Substitutions in a minibinder against the leucine-responsive regulatory protein

Our target is the leucine-responsive regulatory protein from Alphaproteobacteria.

Here is its sequence: MEFSDQDIRILREVQRDSSASLAELSERCRIPQSTLWRRLNDLEAAGLVKGRVALLDPAKLHLKLVVFANVSLRDHSEQAVSEFAAVVSAHPEIMECHAVSGASDYILKIRVRDVEAYERFMTHTLLRNRHVGAVHSSFGLRELKYTTQLPI

And here is the starting minibinder: MIKLKWSVSKDGDPGNPATGTLEDDEKLSPDEKKALTRKEAEAFAKKEGVGVVVKFWFDPEDNVIIVIIFFTFKLPSGLPAIFANFLRIDLPSN

Folding the sequences together gives this model.
Amino acid sequence: MEFSDQDIRILREVQRDSSASLAELSERCRIPQSTLWRRLNDLEAAGLVKGRVALLDPAKLHLKLVVFANVSLRDHSEQAVSEFAAVVSAHPEIMECHAVSGASDYILKIRVRDVEAYERFMTHTLLRNRHVGAVHSSFGLRELKYTTQLPI
Amino acid sequence: MIKLKWSVSKDGDPGNPATGTLEDDEKLSPDEKKALTRKEAEAFAKKEGVGVVVKFWFDPEDNVIIVIIFFTFKLPSGLPAIFANFLRIDLPSN
């Protein structure tokens, strides 16, 4: 599916503020409302808009700690990989999990209340998976940038 | 024989961590393994000029000691930092 410059303008504004009314988007995109409604429906039907969510302030919810954890598995059998993926899926503290090249197998982004909560999460939930061999954790100090906006 | 490997990235360069290792001796009791691990992690921390806290958690279901090593230091920027290692020592089955 190829996208016009008009399509990109629409997607750019939608990802910035998905709660904007059709009238507001029409003005920002410089596209008549009827045209915008049709194109946006087409783009959504194509699966380009995966959902709409609120962004919450973690500090106000007392989820102050972000940890970047590099995980090494003991073995890389299909069973080990599948069981690890299931653990990741089951635990909402794990915000992101990426299989990576390099010295470790995965990098996780984990959000918890504090260091004690992280210790408990690691020892009682994640490291209960026997396939997890080692975890090396860097604690986030300051968030200099966070965005959901794709560079289109 | 199990080999523990821990690291710390204290200079803001994740590509150049200081590392330490410990060879595991299956003849050591669980308490002896914990004592040796603490001693070597503390010696490593002293050498690297970082603070250290070593904790152990025994998991009876998996018959494993989980080793938790917190290194504490300041980044070049002056910000206080923590780097943690979670490692496993499998214990022999009876």

All the structures and outcomes we discuss are predicted rather than measured, and real binding may differ.

Trial 1. We begin with Lys5Arg, Ile68Phe and Leu75Val, together a predicted step back from the starting design. Originally, the binder's Lys5 makes a backbone hydrogen bond with target His136, Ile68 rests on target Glu119 and Thr123, and Leu75 meets target Leu141. The variant cannot be placed reliably, and we cannot single out a culprit. The start remains our working design.

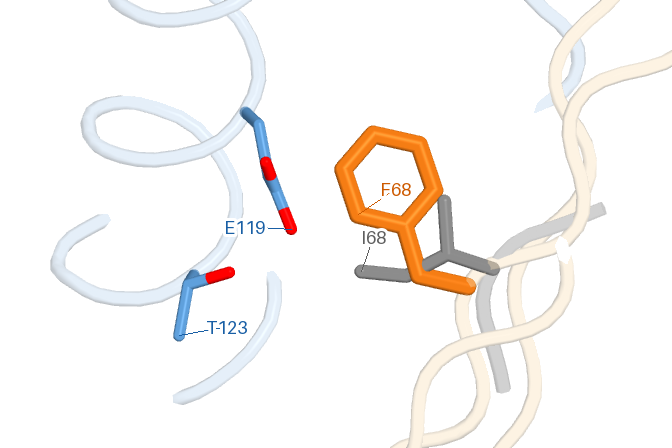
Binder Ile68Phe, with the old side chain in gray, the new one in orange, and target Glu119 and Thr123 in blue. These views use one predicted model apiece and draw its polar contacts as dashes; the text counts only contacts that most of the models share.

Trial 2. Between the working design and the Arg88Lys variant, the better predicted binder is the variant, by far. On the binder's fifth strand, arginine hydrogen-bonds to the backbone of target Leu127 and Val132, but sits near the target's similarly positive Arg74. Lysine keeps those bonds, adds the backbone of target Asn129, and lies against Arg74. A better fit to this loop, with less repulsion, is a plausible reason. We keep Lys88.

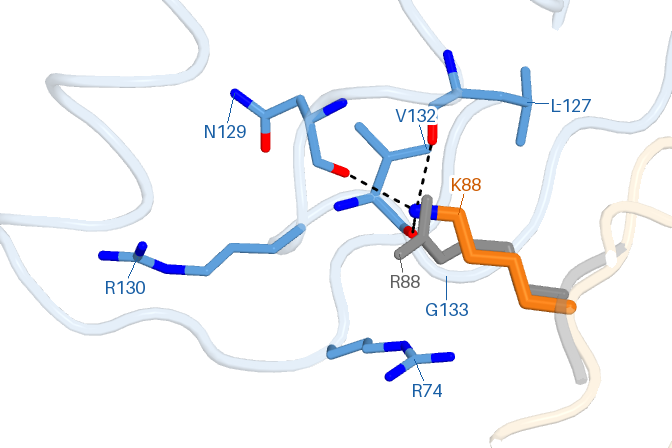
Arg88Lys, with target Arg74, Leu127, Asn129 and Val132.

Trial 3. Phe83Glu makes for a better binder in the prediction. This fifth-strand phenylalanine lies across target His136, Ser137 and Ser138, whereas glutamate concentrates on His136 and hydrogen-bonds to it. The binder's Asn85 loses its own bond to that histidine, but Ile82 gains a backbone bond with target Phe139, so improved strand pairing may contribute. We carry Glu83 forward.

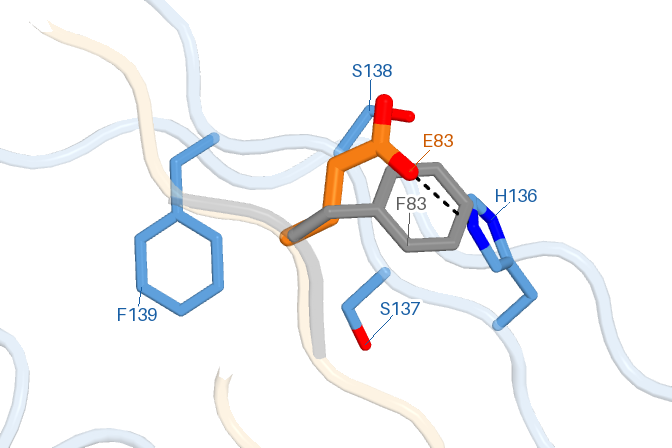
Phe83Glu beside the target stretch from His136 to Phe139.

Trial 4. Next door, Ile82Phe is a predicted regression. Both side chains touch target Phe139, but with phenylalanine the backbone hydrogen bond to that residue disappears, and binder Ala81 leaves target Leu141. Perhaps the larger ring pushes the paired strands apart. Isoleucine stays.

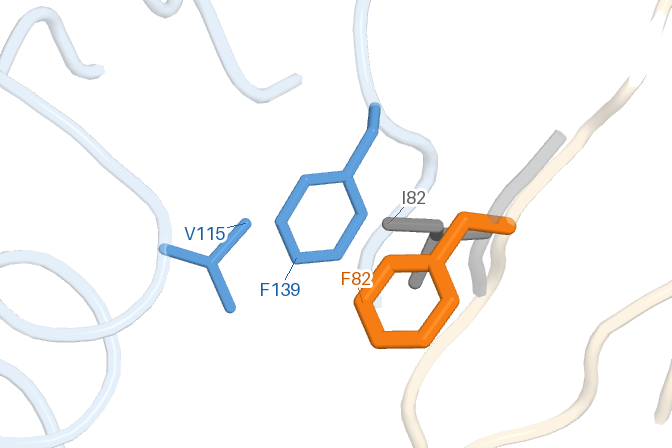
Ile82Phe, with target Val115 and Phe139.

Trial 5. Compare the working design with a variant carrying Asp59Tyr, Leu79Tyr and Lys88Phe, and the working design is expected to bind far better. Aromatic rings replace a salt bridge to target Arg128, a leucine against target Leu141, and the amine that bonds to the target backbone. Those polar losses look costly, but with no trustworthy model of the new complex we cannot divide the blame.

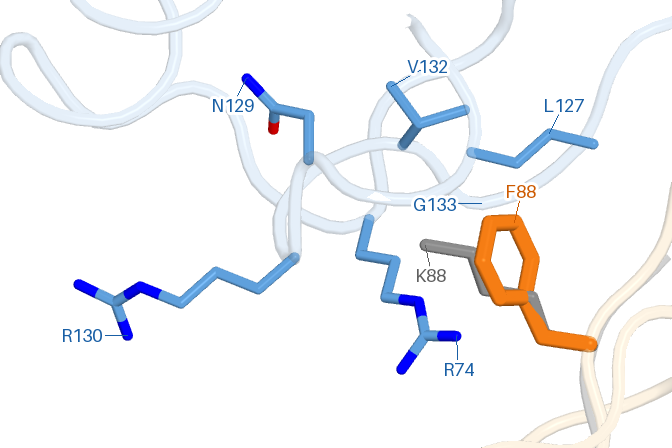
Lys88Phe, with target Arg74, Leu127, Asn129 and Val132.

Trial 6. Ser7Leu leaves predicted binding essentially unchanged. Serine, on the binder's first strand, only grazes target His136, while the longer leucine settles against it. So an added contact need not bring an advantage, and we stay with serine.

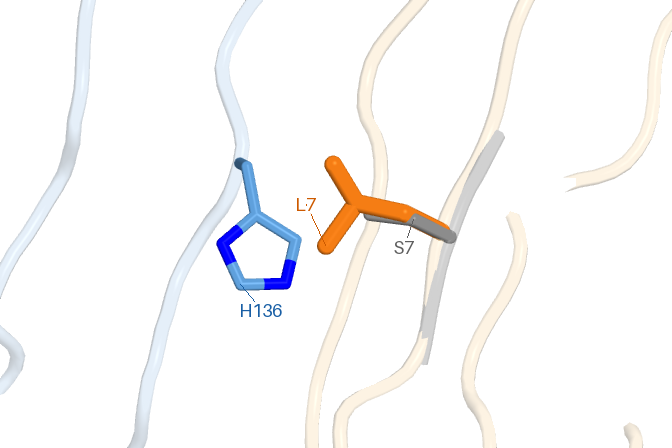
Ser7Leu beside target His136.

Trial 7. For Leu79Glu, the prediction is no real change from the working design. On the fifth strand, glutamate preserves leucine's contact with target Leu141 and adds a salt bridge to target Arg142. The cost of pulling those charges away from water may offset their attraction. We do not adopt it here.

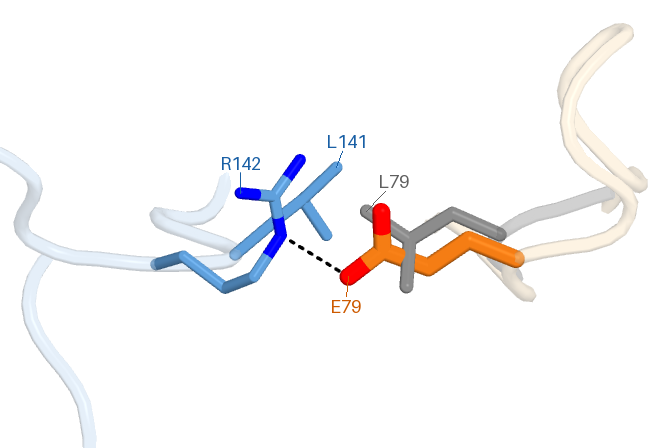
Leu79Glu, with target Leu141 and Arg142.

Trial 8. Now set Lys10Pro, Asp62Leu and Leu79Glu together against the working design: the variant is the better predicted binder. In a binder loop, Asp62 touches target Arg130, and leucine reaches target Arg128 too, plausibly using the arginines' hydrocarbon stems. Position 10 has no lasting target contact either way, though proline might stiffen its loop. Glu79 again pairs with target Arg142. Since that alone was neutral, the gain presumably involves one or both loop substitutions. We keep all three.

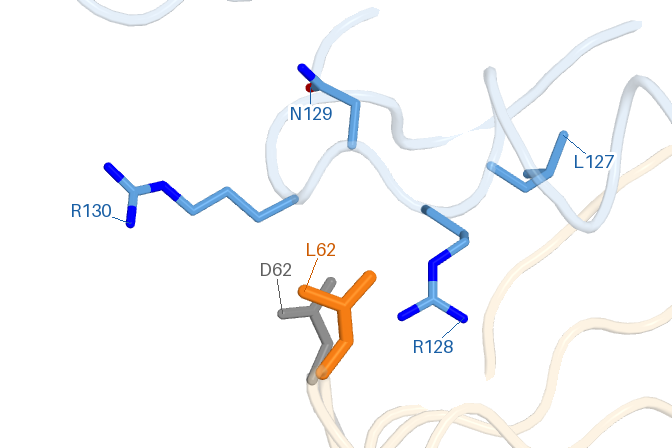
Asp62Leu beside the target stretch from Leu127 to Arg130.

Trial 9. Glu26Asp, Trp57Tyr and Glu61Asp amount to no appreciable change in computed binding. Loop position 26 remains without a stable target contact. On the third strand, tyrosine retains tryptophan's contact with target Thr123 and adds a hydrogen bond to target Glu119, while the shorter acid at 61 still pairs with target Arg128. This conservative set seems tolerated, but we leave it aside.

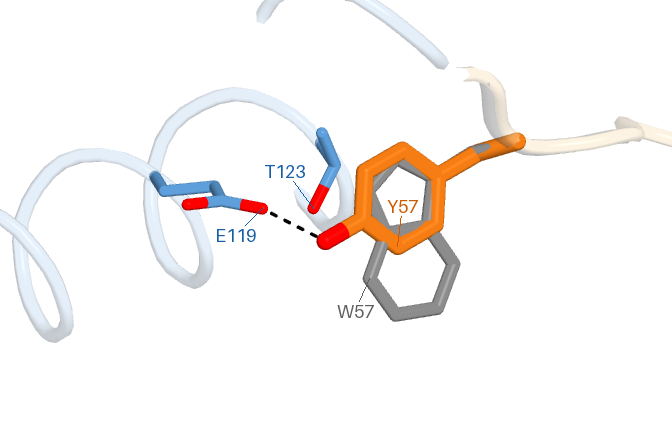
Trp57Tyr, with target Glu119 and Thr123.

Trial 10. Of the working design and a variant with Asp59Val, Glu61Lys and Leu87Tyr, the working design is predicted to be much the better binder. The acids at 59 and 61 each form a salt bridge with target Arg128; valine merely touches it, and lysine finds no steady partner. Tyr87 leans on target Ala134, which leucine only brushes. Lost charge pairing is a likely cause, although the tyrosine may also hurt.

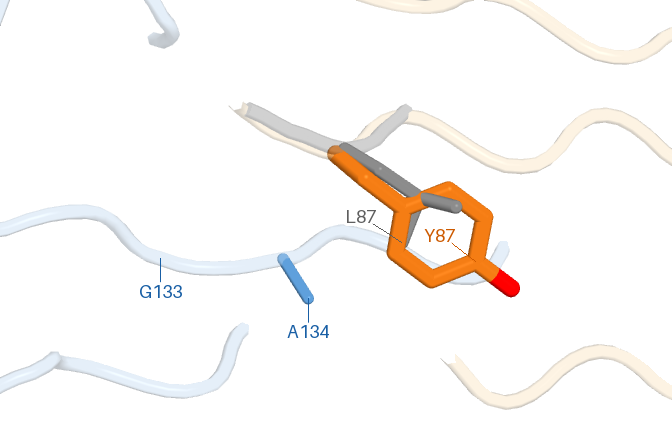
Leu87Tyr, with target Gly133 and Ala134.

Trial 11. Ala84Gln, Asn85Gly and Phe86Val make for a far worse binder in the model. These fifth-strand positions keep their backbone bonds to target Ser137 and Val135. But where Phe86 nestles among target Tyr118, Met122, Leu127 and Val135, valine packs only against Leu127. Gln84 trades contact with target Phe139 for a hydrogen bond to Ser137, and position 85 stays marginal. Binder Lys55 also loses its salt bridge to target Glu119. An underfilled hydrophobic pocket could explain much of this, though no substitution is isolated.

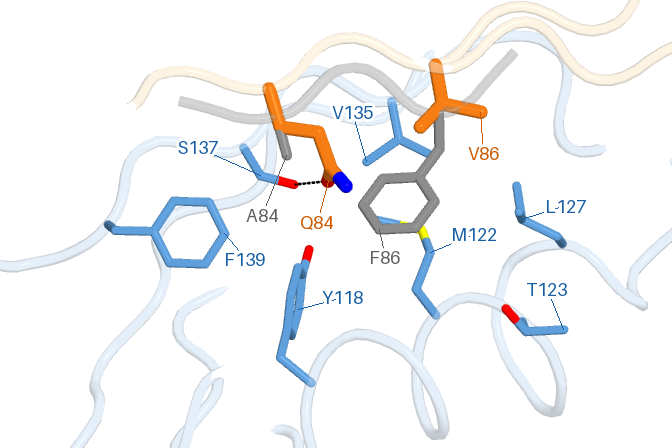
Phe86Val and Ala84Gln, with target Tyr118, Met122, Leu127, Val135, Ser137 and Phe139.

Trial 12. Pro80Ile comes out about level with the working design in predicted binding. Either residue, on the fifth strand, only skims target Leu141, so the extra hydrophobic bulk apparently has little to hold. Binder Ala81 loses contact with that leucine at no evident cost. Proline stays.

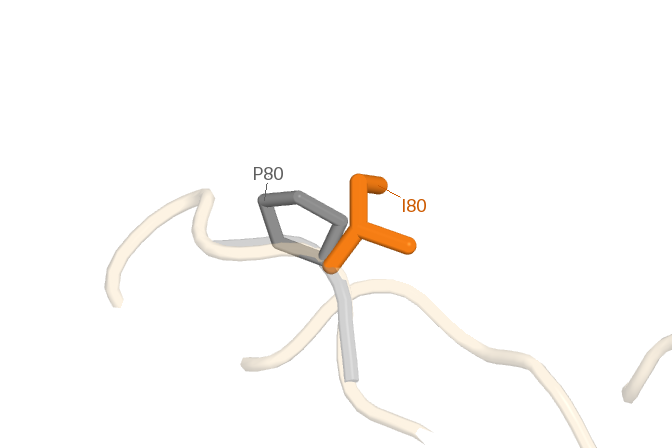
Pro80Ile, with no target residue near enough to draw.

Trial 13. Between the working design and Asn85Asp, the prediction prefers neither. Asparagine, on the fifth strand, hardly reaches target Val135 and His136, whereas aspartate hydrogen-bonds to the histidine. Meanwhile, binder Ala81 and Ala84 slip off target Leu141 and Phe139, so gains and losses may cancel. We retain Asn85.

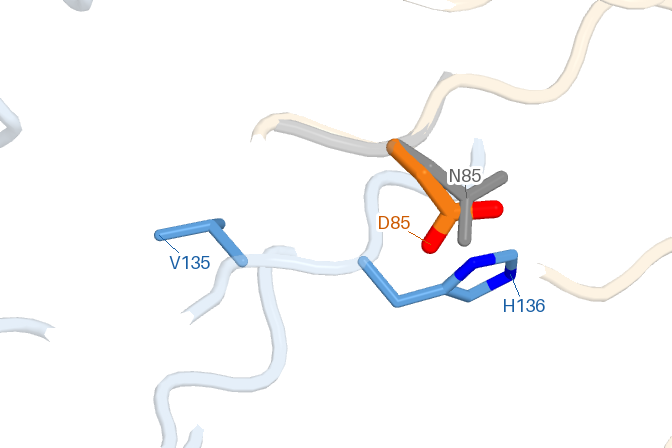
Asn85Asp, with target Val135 and His136.

Trial 14. Glu79Asp gives a binder of much the same expected strength. The shorter acid gives up its contact with target Leu141 and its salt bridge to target Arg142. As in trial 7, that bridge seems to count for little. The working design keeps glutamate.

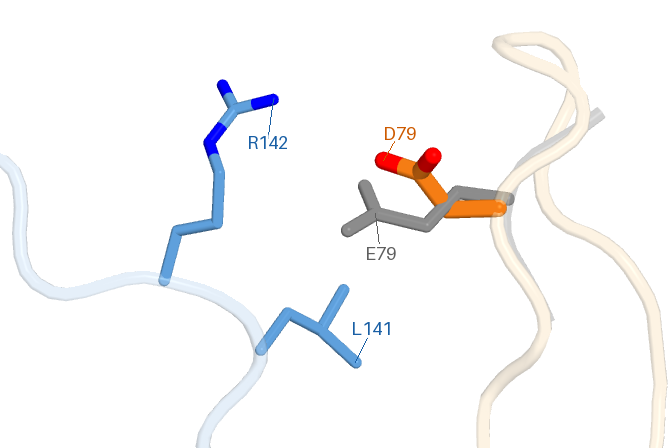
Glu79Asp, with target Leu141 and Arg142.

Trial 15. Phe70Tyr brings no real predicted change. This fourth-strand ring lies against target Val115 and Glu119; with a hydroxyl added, it stays on Val115 and hydrogen-bonds to Glu119. Binder Phe86 loses its packing against target Val135, possibly offsetting the new bond. We stay with phenylalanine.

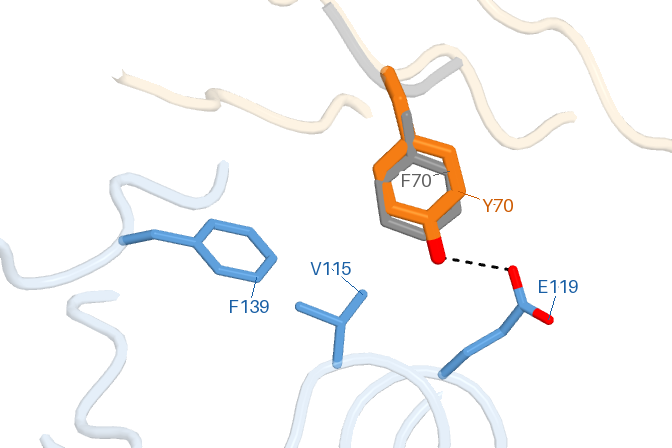
Phe70Tyr, with target Val115, Glu119 and Phe139.

Trial 16. Of the working design and Leu87Trp, the better modelled binder is the working design. Leucine, on the fifth strand, scarcely meets target Gly133 and Ala134. Tryptophan presses on Ala134, while binder Glu83 and Ala81 lose packing against target His136 and Leu141. The same loss at His136 accompanies Tyr87 in trial 10, suggesting that a big ring here unsettles the strand.

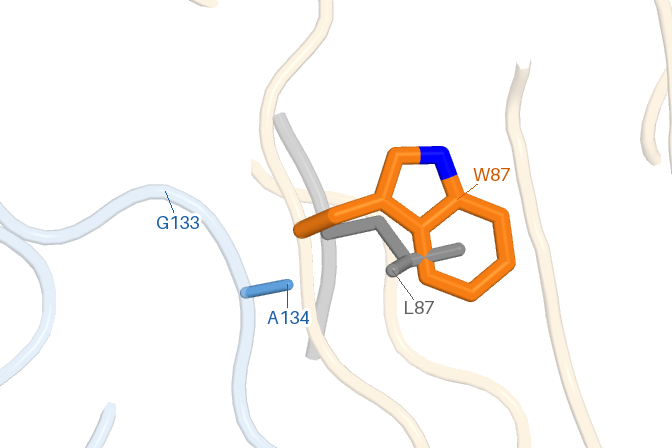
Leu87Trp, with target Gly133 and Ala134.

Trial 17. Lys55Leu makes for a far worse predicted binder. From the third strand, lysine lies along target Glu119 and forms a salt bridge with it. Leucine cannot pair with that charge, and the variant has no dependable placement on the target. Because this substitution comes alone, we can infer that Lys55 matters greatly, probably through its charge.

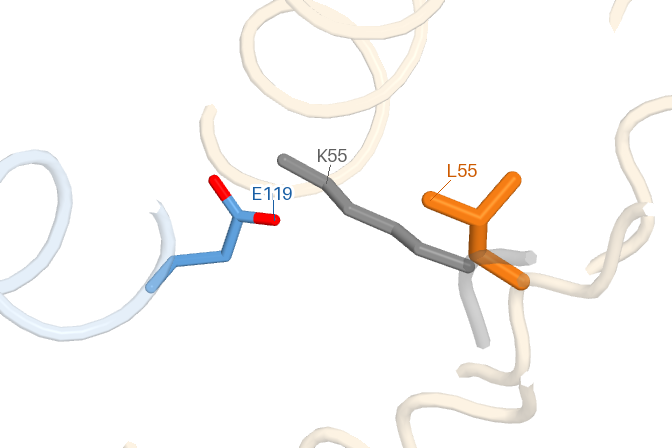
Lys55Leu beside target Glu119.

The best design overall is the one from trial 8, carrying Lys10Pro, Asp62Leu, Leu79Glu, Phe83Glu and Arg88Lys. Its interface is modelled with confidence, and it is predicted to bind far better than the start.

Here is its sequence: MIKLKWSVSPDGDPGNPATGTLEDDEKLSPDEKKALTRKEAEAFAKKEGVGVVVKFWFDPELNVIIVIIFFTFKLPSGEPAIEANFLKIDLPSN

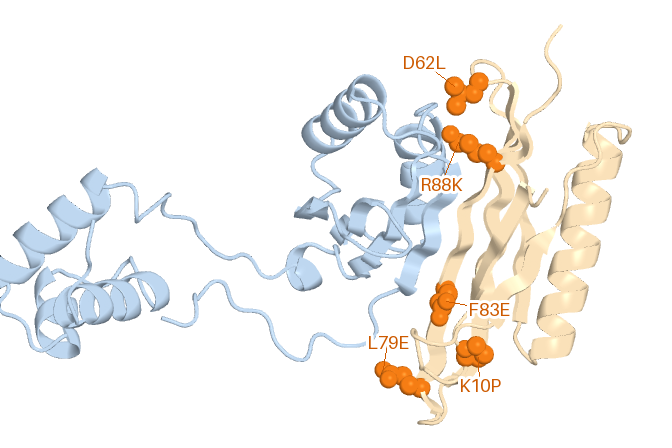
The whole final complex, with the target in pale blue, the binder in pale orange, and side chains that differ from the start as orange spheres.

So what does this target want? The predictions favor a binder strand whose backbone, at positions 82, 84 and 86, pairs with target Phe139, Ser137 and Val135. Along it, they prefer isoleucine to phenylalanine at 82, glutamate at 83 facing target His136, and especially lysine over arginine at 88, bonding to the target backbone. They also strongly favor keeping Lys55 opposite target Glu119.

With less certainty, since the evidence comes from combined substitutions, they favor a small residue at 84, a large hydrophobic ring at 86, acids at 59 and 61 around target Arg128, and leucine at 62.

They discourage bulky aromatics at 82 and 87, and removing the charged partners of target Glu119 and, probably, Arg128. Extra contacts from binder positions 7, 70, 79 or 85 bring no predicted gain on their own.